Variants of a minibinder against a Clostridium alpha/beta hydrolase

The starting design is a 93-residue minibinder that rests two helices against a largely helical face of an alpha/beta hydrolase from Clostridium.

Starting design: SRNLPKLQRYARRIVQYLQRLAQIGLARMPGMTEREKRAFRKRFKKTYLFLFRQLRENGRKGLRTREDKREFRATLREVKRRYREFYRALRRN

Target: MNSFNIEKQSMWKCITKNKLICNESDTLAIILPGLGYTLDKALLDYSKQLILDFKFDCLGIEYGFQVSREAFNRQDENDIRELLLETLDIIFSALELRRGKYKRIILIGKSLGTVLQSRIDKEIKENYDIHIKNIYLTPINETFKENLGKEGLIITGTKDTLISSENLEKIKSEGLRVLEIEDAGHSLCIKGNVLRSIKALEIIIENIKDYLERM

Here is the predicted structure of the unmutated complex.
Amino acid sequence: MNSFNIEKQSMWKCITKNKLICNESDTLAIILPGLGYTLDKALLDYSKQLILDFKFDCLGIEYGFQVSREAFNRQDENDIRELLLETLDIIFSALELRRGKYKRIILIGKSLGTVLQSRIDKEIKENYDIHIKNIYLTPINETFKENLGKEGLIITGTKDTLISSENLEKIKSEGLRVLEIEDAGHSLCIKGNVLRSIKALEIIIENIKDYLERM
Amino acid sequence: SRNLPKLQRYARRIVQYLQRLAQIGLARMPGMTEREKRAFRKRFKKTYLFLFRQLRENGRKGLRTREDKREFRATLREVKRRYREFYRALRRN
Repeated sequence: MNSFNIEKQSMWKCITKNKLICNESDTLAIILPGLGYTLDKALLDYSKQLILDFKFDCLGIEYGFQVSREAFNRQDENDIRELLLETLDIIFSALELRRGKYKRIILIGKSLGTVLQSRIDKEIKENYDIHIKNIYLTPINETFKENLGKEGLIITGTKDTLISSENLEKIKSEGLRVLEIEDAGHSLCIKGNVLRSIKALEIIIENIKDYLERM
Repeated sequence: SRNLPKLQRYARRIVQYLQRLAQIGLARMPGMTEREKRAFRKRFKKTYLFLFRQLRENGRKGLRTREDKREFRATLREVKRRYREFYRALRRN
């Protein structure tokens, strides 16, 4: 197992590291953090460990505004577009460095990461003959500005106010696999109840594992 | 965003992204049919037009002084020049 960084000069005046872990797999997982939900947070760190348990390759994306601690406005389409172009450059650098290695990509995004995820899926498919599987952790209404892939796992909390009931019903009517965590908010934690939050995390990781097994 | 330096940085990022796409296309074209090559060039042009339009609109809405607007028009001309260079390379293959 080898690892190295895909280092890129960021629009936010820093260098992002973007660690690529290689397990000689034809499957690459790409992990997209949220606005303040960085790669070291529980959902994404455990997802990464699970990916590595499956012996898949793994690319962790860093956002320049997080590294530089600059402001980012997810309501500003210009900010979103700048982040998307930077993230795509990182991803395409990895795919070109590893040309011919990957037949399948798993996109795993959290919140803001799911907004990028929909657009990244489209851009990869337009430039590569690679099959894409999606895991959406707490998608938000902006995520649905692009059509979601037909294959995916969606995990959301019943108290999450950043996704409308309309968009949630649309996902279910299209046949996507949805896991709802009762009483969980946007963090997929249950406020005021740490033990239920730990149980919820176990359920979430179990469902991700099951999804990966059935791919 | 409104200020000229930020718009110029974004313009440079657009050029870098278009260059990356062109490099990907050139690497793939030996294995493409002529129909696939035409489809790639069409998508490449569509991507350019979308990004250029958004960049231009941001400058129109955000820049205030005549000098900044003049410099921004030069920035737009450079983006267009680089796009044409990349597109010509894609056409030759």

Along the binder's first helix, Tyr10 and Arg13 lie against target Met11, Arg81, Glu82 and Leu85, while Tyr17, Arg20, Leu21 and Ile24 gather around target Phe92. The second helix meets target Asn78, Arg81 and Glu126. All structures and outcomes here are computed, with nothing measured in a laboratory. Mutations are always in the binder, and each mutant is compared with the template, meaning the best design so far.

If Y17A/Q54T were made, would binding suffer? Yes, it is predicted to suffer badly. In the template, Tyr17 lies against target Leu85, Leu88 and Phe92 and hydrogen-bonds to Glu123, while binder Gln54 rests on target Arg81. The mutant cannot be placed reliably. Losing the large ring is a plausible cause, though the two mutations are not separated.

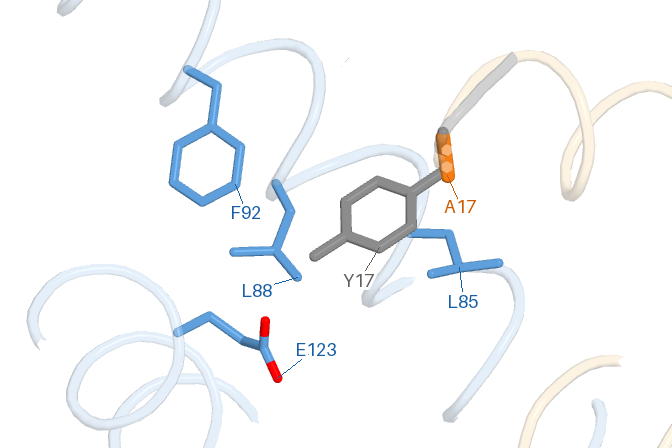
Y17A, laid onto the template's pose, with the old side chain gray, the new one orange and target Leu85, Leu88, Phe92 and Glu123 blue. Each close-up shows one of several predicted models, with close polar atoms joined by dashes; the description keeps to bonds found in a majority of the models.

Does Y10F/N58Q sacrifice binding strength? Yes, predicted strength falls. Phe10 keeps the tyrosine's contacts with target Arg81 and Glu82 and adds Leu85. Gln58 touches target Asn78 but loses the hydrogen bond to it. The cost may lie in removing a hydroxyl beside charged residues or in lengthening the side chain at 58.

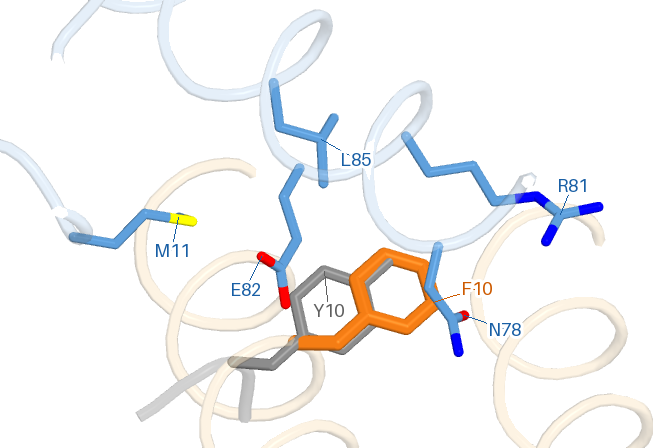
Y10F beside target Asn78, Arg81, Glu82 and Leu85.

Before R20F/R28D goes on an order sheet, is it expected to hurt binding? Yes, severely. Arg20 forms a salt bridge with target Asp89 and a hydrogen bond with Ser93, and binder Arg28 bonds to the backbone of target Asn127. No dependable pose emerges for the mutant. Replacing both positive charges near an acidic surface, one with a negative charge, probably spoils the match.

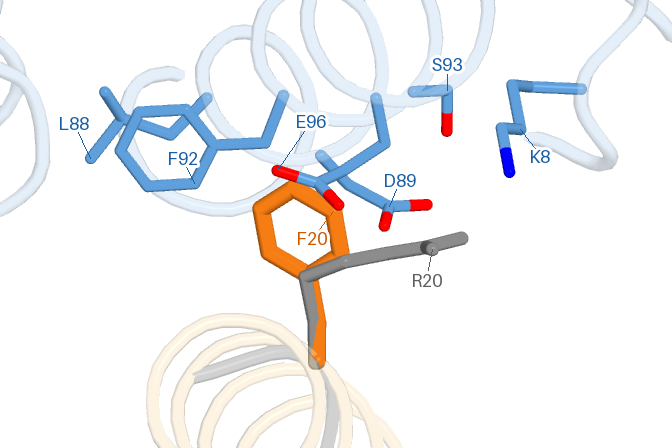
R20F, laid onto the template's pose, with target Lys8, Asp89, Phe92 and Ser93.

Would I24H/A27Y help or hurt the interaction? It is predicted to hurt greatly. Ile24 sits against target Phe92 and Glu96, whereas Ala27 only grazes target Glu96 and Arg99. The mutant's placement is uncertain, but a polar histidine may suit the hydrophobic contact poorly, and tyrosine may need more room than is available.

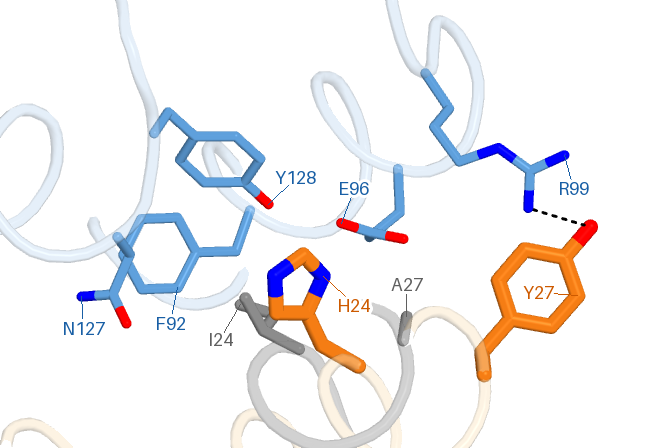
I24H and A27Y near target Phe92, Glu96 and Arg99.

How is the binding outcome of F50R/N58G best described? Predicted binding improves, and this mutant becomes the template. Phe50 leans on target Arg81, whereas Arg50 forms a salt bridge with target Glu123. Gly58 gives up the hydrogen bond to target Asn78, and binder Arg43 stops packing against target Glu126. The new charge pair may outweigh these losses, or glycine may let the helix settle more comfortably.

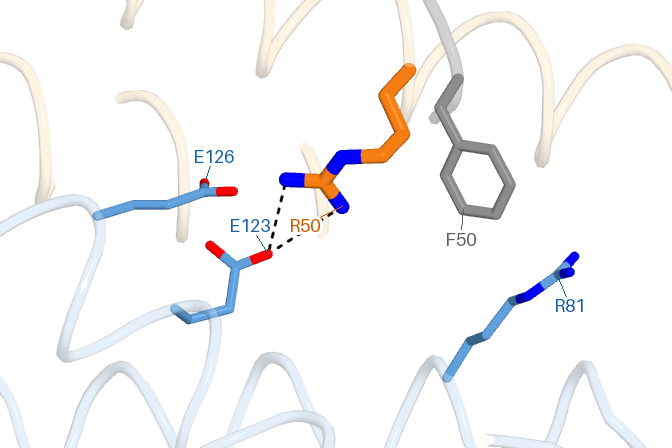
F50R with target Arg81, Glu123 and Glu126.

Briefly, what does L21H/G58T do to binding? It sharply impairs it in the prediction. His21 keeps the leucine's contact with target Phe92 and adds a hydrogen bond to Asn127. Thr58 bonds to target Asn78 and Arg81, where glycine hardly makes contact. These gains do not explain the result, although partly burying polar groups can cost more than their hydrogen bonds repay.

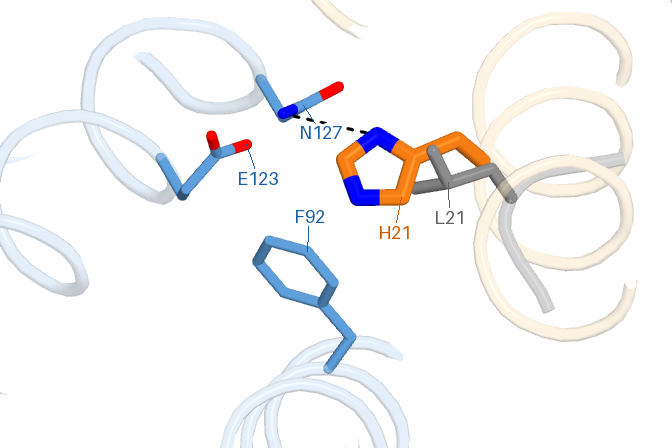
L21H with target Phe92, Glu123 and Asn127.

Would binding suffer with Q16Y/L51A? Yes, the predicted loss is large. Tyr16, like the glutamine, only skims the target, while Ala51 loses the leucine's contact with target Leu85. Binder Arg20 and Ile24 both come away from target Phe92, and new contacts with target Glu126 apparently fail to make up for the looser hydrophobic packing.

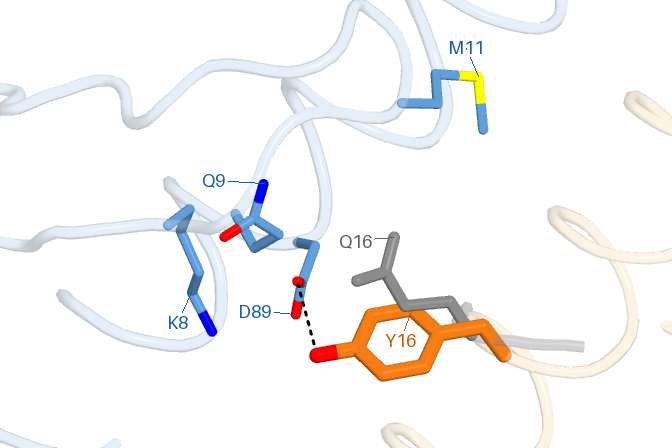
Q16Y near target Lys8, Met11 and Asp89.

Does F40Y/G62A cost binding strength? No, computed strength improves, and both mutations join the template. Neither old residue has a steady contact, and the new ones only brush the target, Tyr40 at target Asn127 and Ala62 at target Asn78. Elsewhere, binder Tyr10, Arg13 and Ile14 gain contacts with target Asn78, Asp89 and Leu85, respectively. The benefit may be indirect, perhaps because alanine steadies a helix better than glycine.

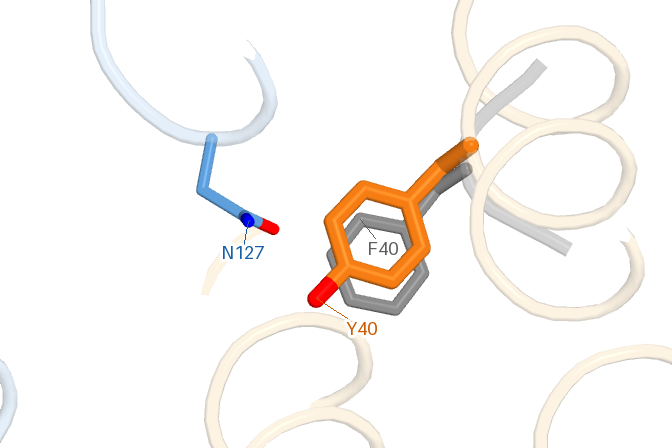
F40Y beside target Asn127.

Should someone ordering R13I/R20M expect weaker binding? Yes, it is predicted to weaken. Arg13 forms salt bridges with target Glu86 and Asp89, and Arg20 also pairs with that aspartate. Ile13 and Met20 preserve much of the packing but cannot pair with acids, and binder Arg9 and Tyr10 lose contacts too. Either substitution could be responsible.

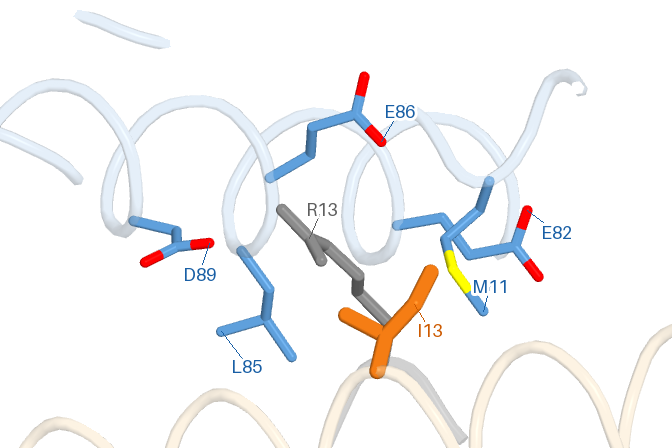
R13I with target Met11, Glu82, Leu85, Glu86 and Asp89.

Is L7N/Q54Y a help or a hindrance? It hinders the modelled interaction. Asn7 loses the leucine's faint touch on target Asn78, and Tyr54 rests on target Arg81 just as glutamine does. Binder Arg9, Tyr10 and Arg13 also shed contacts, suggesting that the early part of the first helix sits less well.

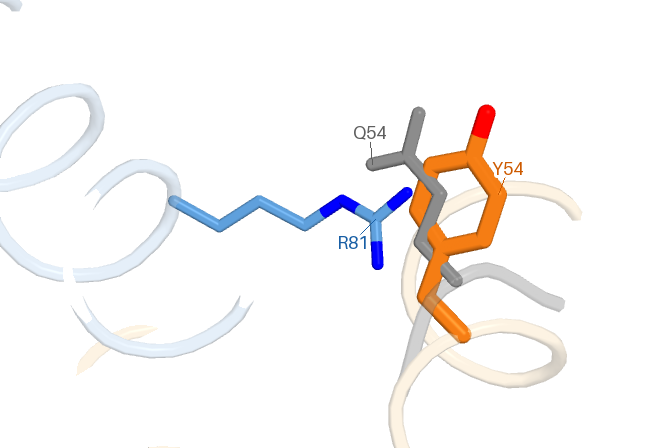
Q54Y against target Arg81.

What is the binding outcome of Y17K/Y40Q? Predicted binding is greatly impaired, with no trustworthy pose. Tyr40 is only marginally in contact with target Asn127, but Tyr17 covers target Leu85, Leu88 and Phe92. Lysine could in principle pair with target Glu123, yet it lacks a broad ring to cover that hydrophobic patch, which makes position 17 the likelier cause.

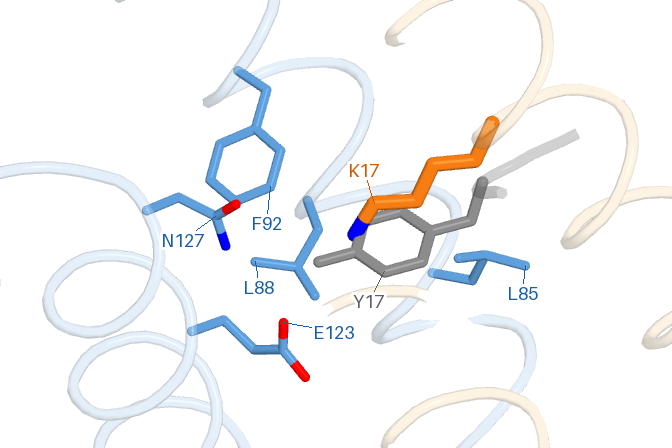
Y17K, laid onto the template's pose, with target Leu85, Leu88, Phe92 and Glu123.

In short, how does R13A/L51I affect binding? It greatly improves predicted binding, and the mutant becomes the template. Ala13 keeps only the contact with target Met11, giving up the arginine's salt bridges, while Ile51 grazes target Leu85 as leucine does. Binder Gln16 gains a hydrogen bond to target Lys8, and binder Arg20 no longer sits close to that like charge. Relief of crowding and repulsion is a reasonable inference, though Ile51 may contribute.

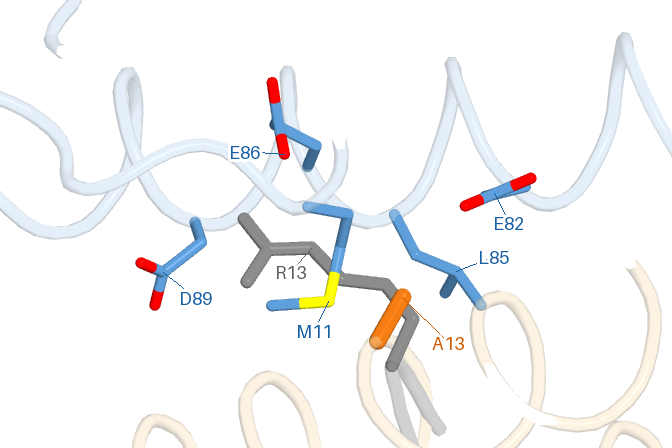
R13A with target Met11, Glu82, Leu85, Glu86 and Asp89.

If A13F/I24N were made, would binding suffer? Yes, the prediction is far worse. In the template, Ala13 fits against target Met11, and Ile24 against target Phe92 and Glu96. The mutant has no reliable arrangement to inspect. Phenylalanine may be too bulky for the first site, and asparagine too polar for the second.

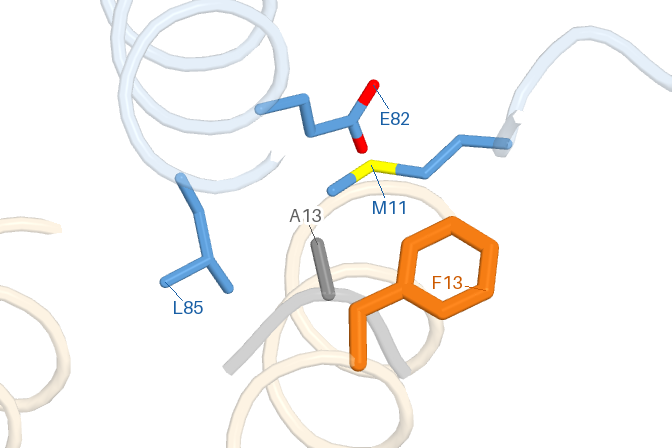
A13F near target Met11, Glu82 and Leu85.

Does R9I/Q16T give up binding strength? Yes, modelled strength drops. Arg9 lies along target Met11 and Trp12 and forms salt bridges with Glu70 and Glu82, whereas Ile9 retains only the methionine contact. Thr16 loses the glutamine's hydrogen bond to target Lys8. Both replacements seem too short for these partners, and isoleucine also lacks the charge.

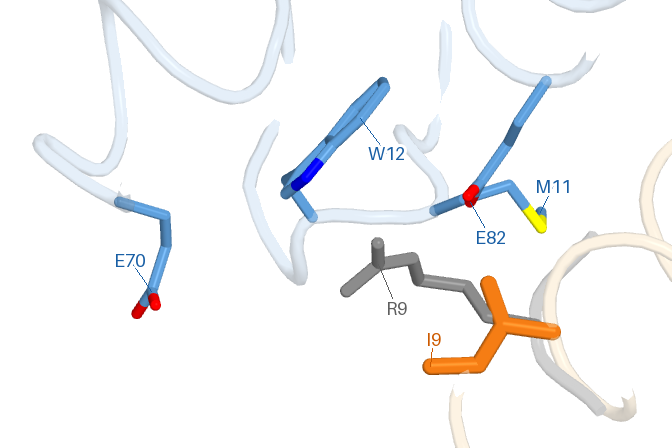
R9I with target Met11, Trp12, Glu70 and Glu82.

Before anyone orders I14K/Q16M, is it predicted to hurt binding? Yes, by a wide margin. Ile14 rests on target Leu85, and Gln16 hydrogen-bonds to target Lys8. The mutant's position on the target is unresolved. Lysine would bring a charge to a hydrophobic contact and methionine would forfeit the hydrogen bond, so both may do harm.

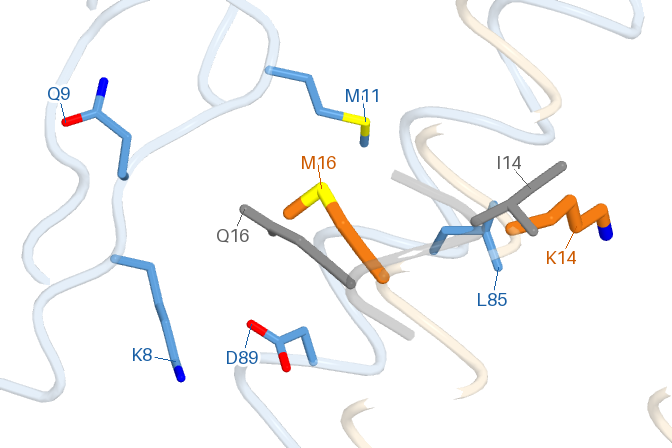
Q16M and I14K near target Lys8, Met11, Leu85 and Asp89.

Would L7S/R28W help or hurt the interaction? It is expected to hurt. Arg28 pairs with target Glu96 and bonds to the backbone of Asn127. Trp28 instead lies against target Glu96 and Arg99 and hydrogen-bonds to the glutamate, which may be a poor exchange for a salt bridge. Ser7 also loses the leucine's light contact with target Asn78.

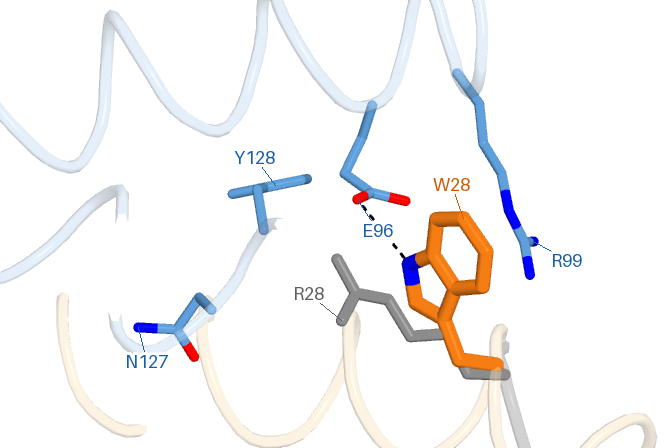
R28W with target Glu96, Arg99 and Asn127.

How does binding fare with N3Q/R43I? Predicted binding is about unchanged, so the template stays. Asn3 has no steady partner, and Gln3 scarcely reaches target Asp76. Arginine and isoleucine at 43 both merely brush target Glu126. These positions appear peripheral in this template.

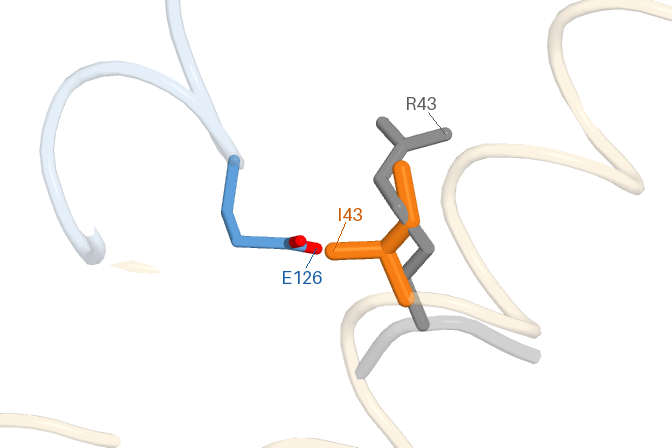
R43I beside target Glu126.

Briefly, what does L21S/R28L mean for binding? It strongly impairs computed binding. Ser21 loses the leucine's contact with target Phe92, and Leu28 touches target Glu96 without the arginine's salt bridge or backbone hydrogen bond. The binder shifts, and its distant Lys6 and Arg9 lose contacts, suggesting that the mutated end helps position the whole helix.

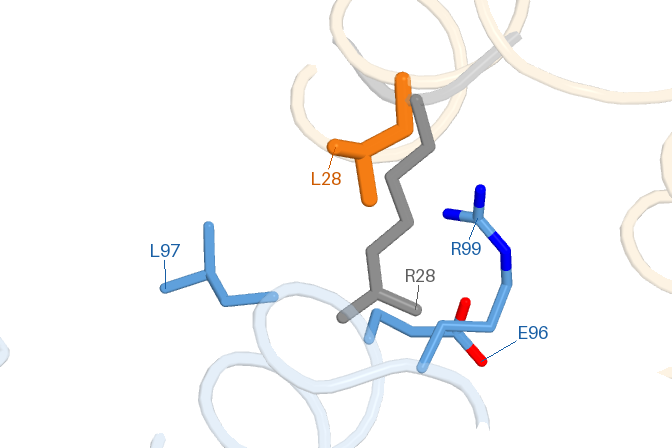
R28L, with the old binder laid onto the new pose, beside target Glu96, Leu97 and Arg99.

The best design overall carries F50R/N58G, F40Y/G62A and R13A/L51I. It ranks far above the start, and its interface is predicted with confidence.

Final design: SRNLPKLQRYARAIVQYLQRLAQIGLARMPGMTEREKRAYRKRFKKTYLRIFRQLREGGRKALRTREDKREFRATLREVKRRYREFYRALRRN

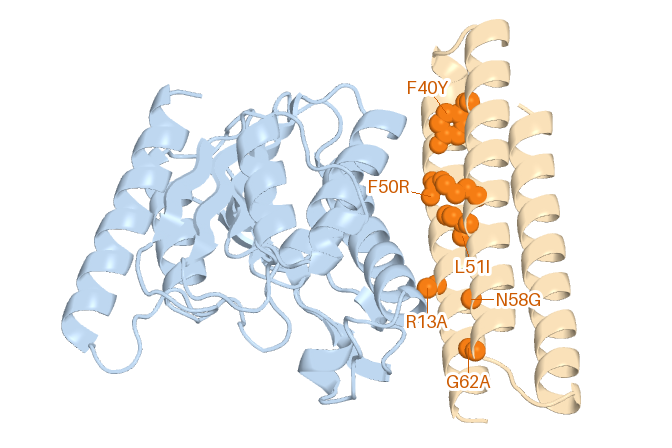
The whole final complex, with the target pale blue, the binder pale orange and side chains that differ from the start as orange spheres.

The predictions favor a binder whose first helix covers target Leu85, Leu88 and Phe92 with hydrophobic side chains. Binder Tyr17 lies at the center, its hydroxyl reaching target Glu123, with aliphatic residues at binder positions 14, 21 and 24 around it. Every mutant that puts a small, polar or charged replacement at one of these positions ranks far worse, although each also carries a second mutation.

Around that patch, the predictions favor long, positive side chains facing the target's acids: Lys6 for target Asp76 and Asp79, Arg9 for target Glu70 and Glu82, Arg20 for target Asp89, Arg28 for target Glu96 and Arg50 for target Glu123. Binder Gln16 offers a neutral hydrogen-bonding partner to target Lys8, and binder Tyr10 and Gln54 rest against target Arg81.

The favored design keeps positions 13 and 58 small, with alanine and glycine, and has isoleucine at 51. The changes to avoid are polar groups in the hydrophobic center, bulk at those small sites, and loss of the arginines at 9, 20 and 28. An added hydrogen bond or salt bridge does not guarantee better predicted binding, so each is best judged by how the rest of the interface sits around it.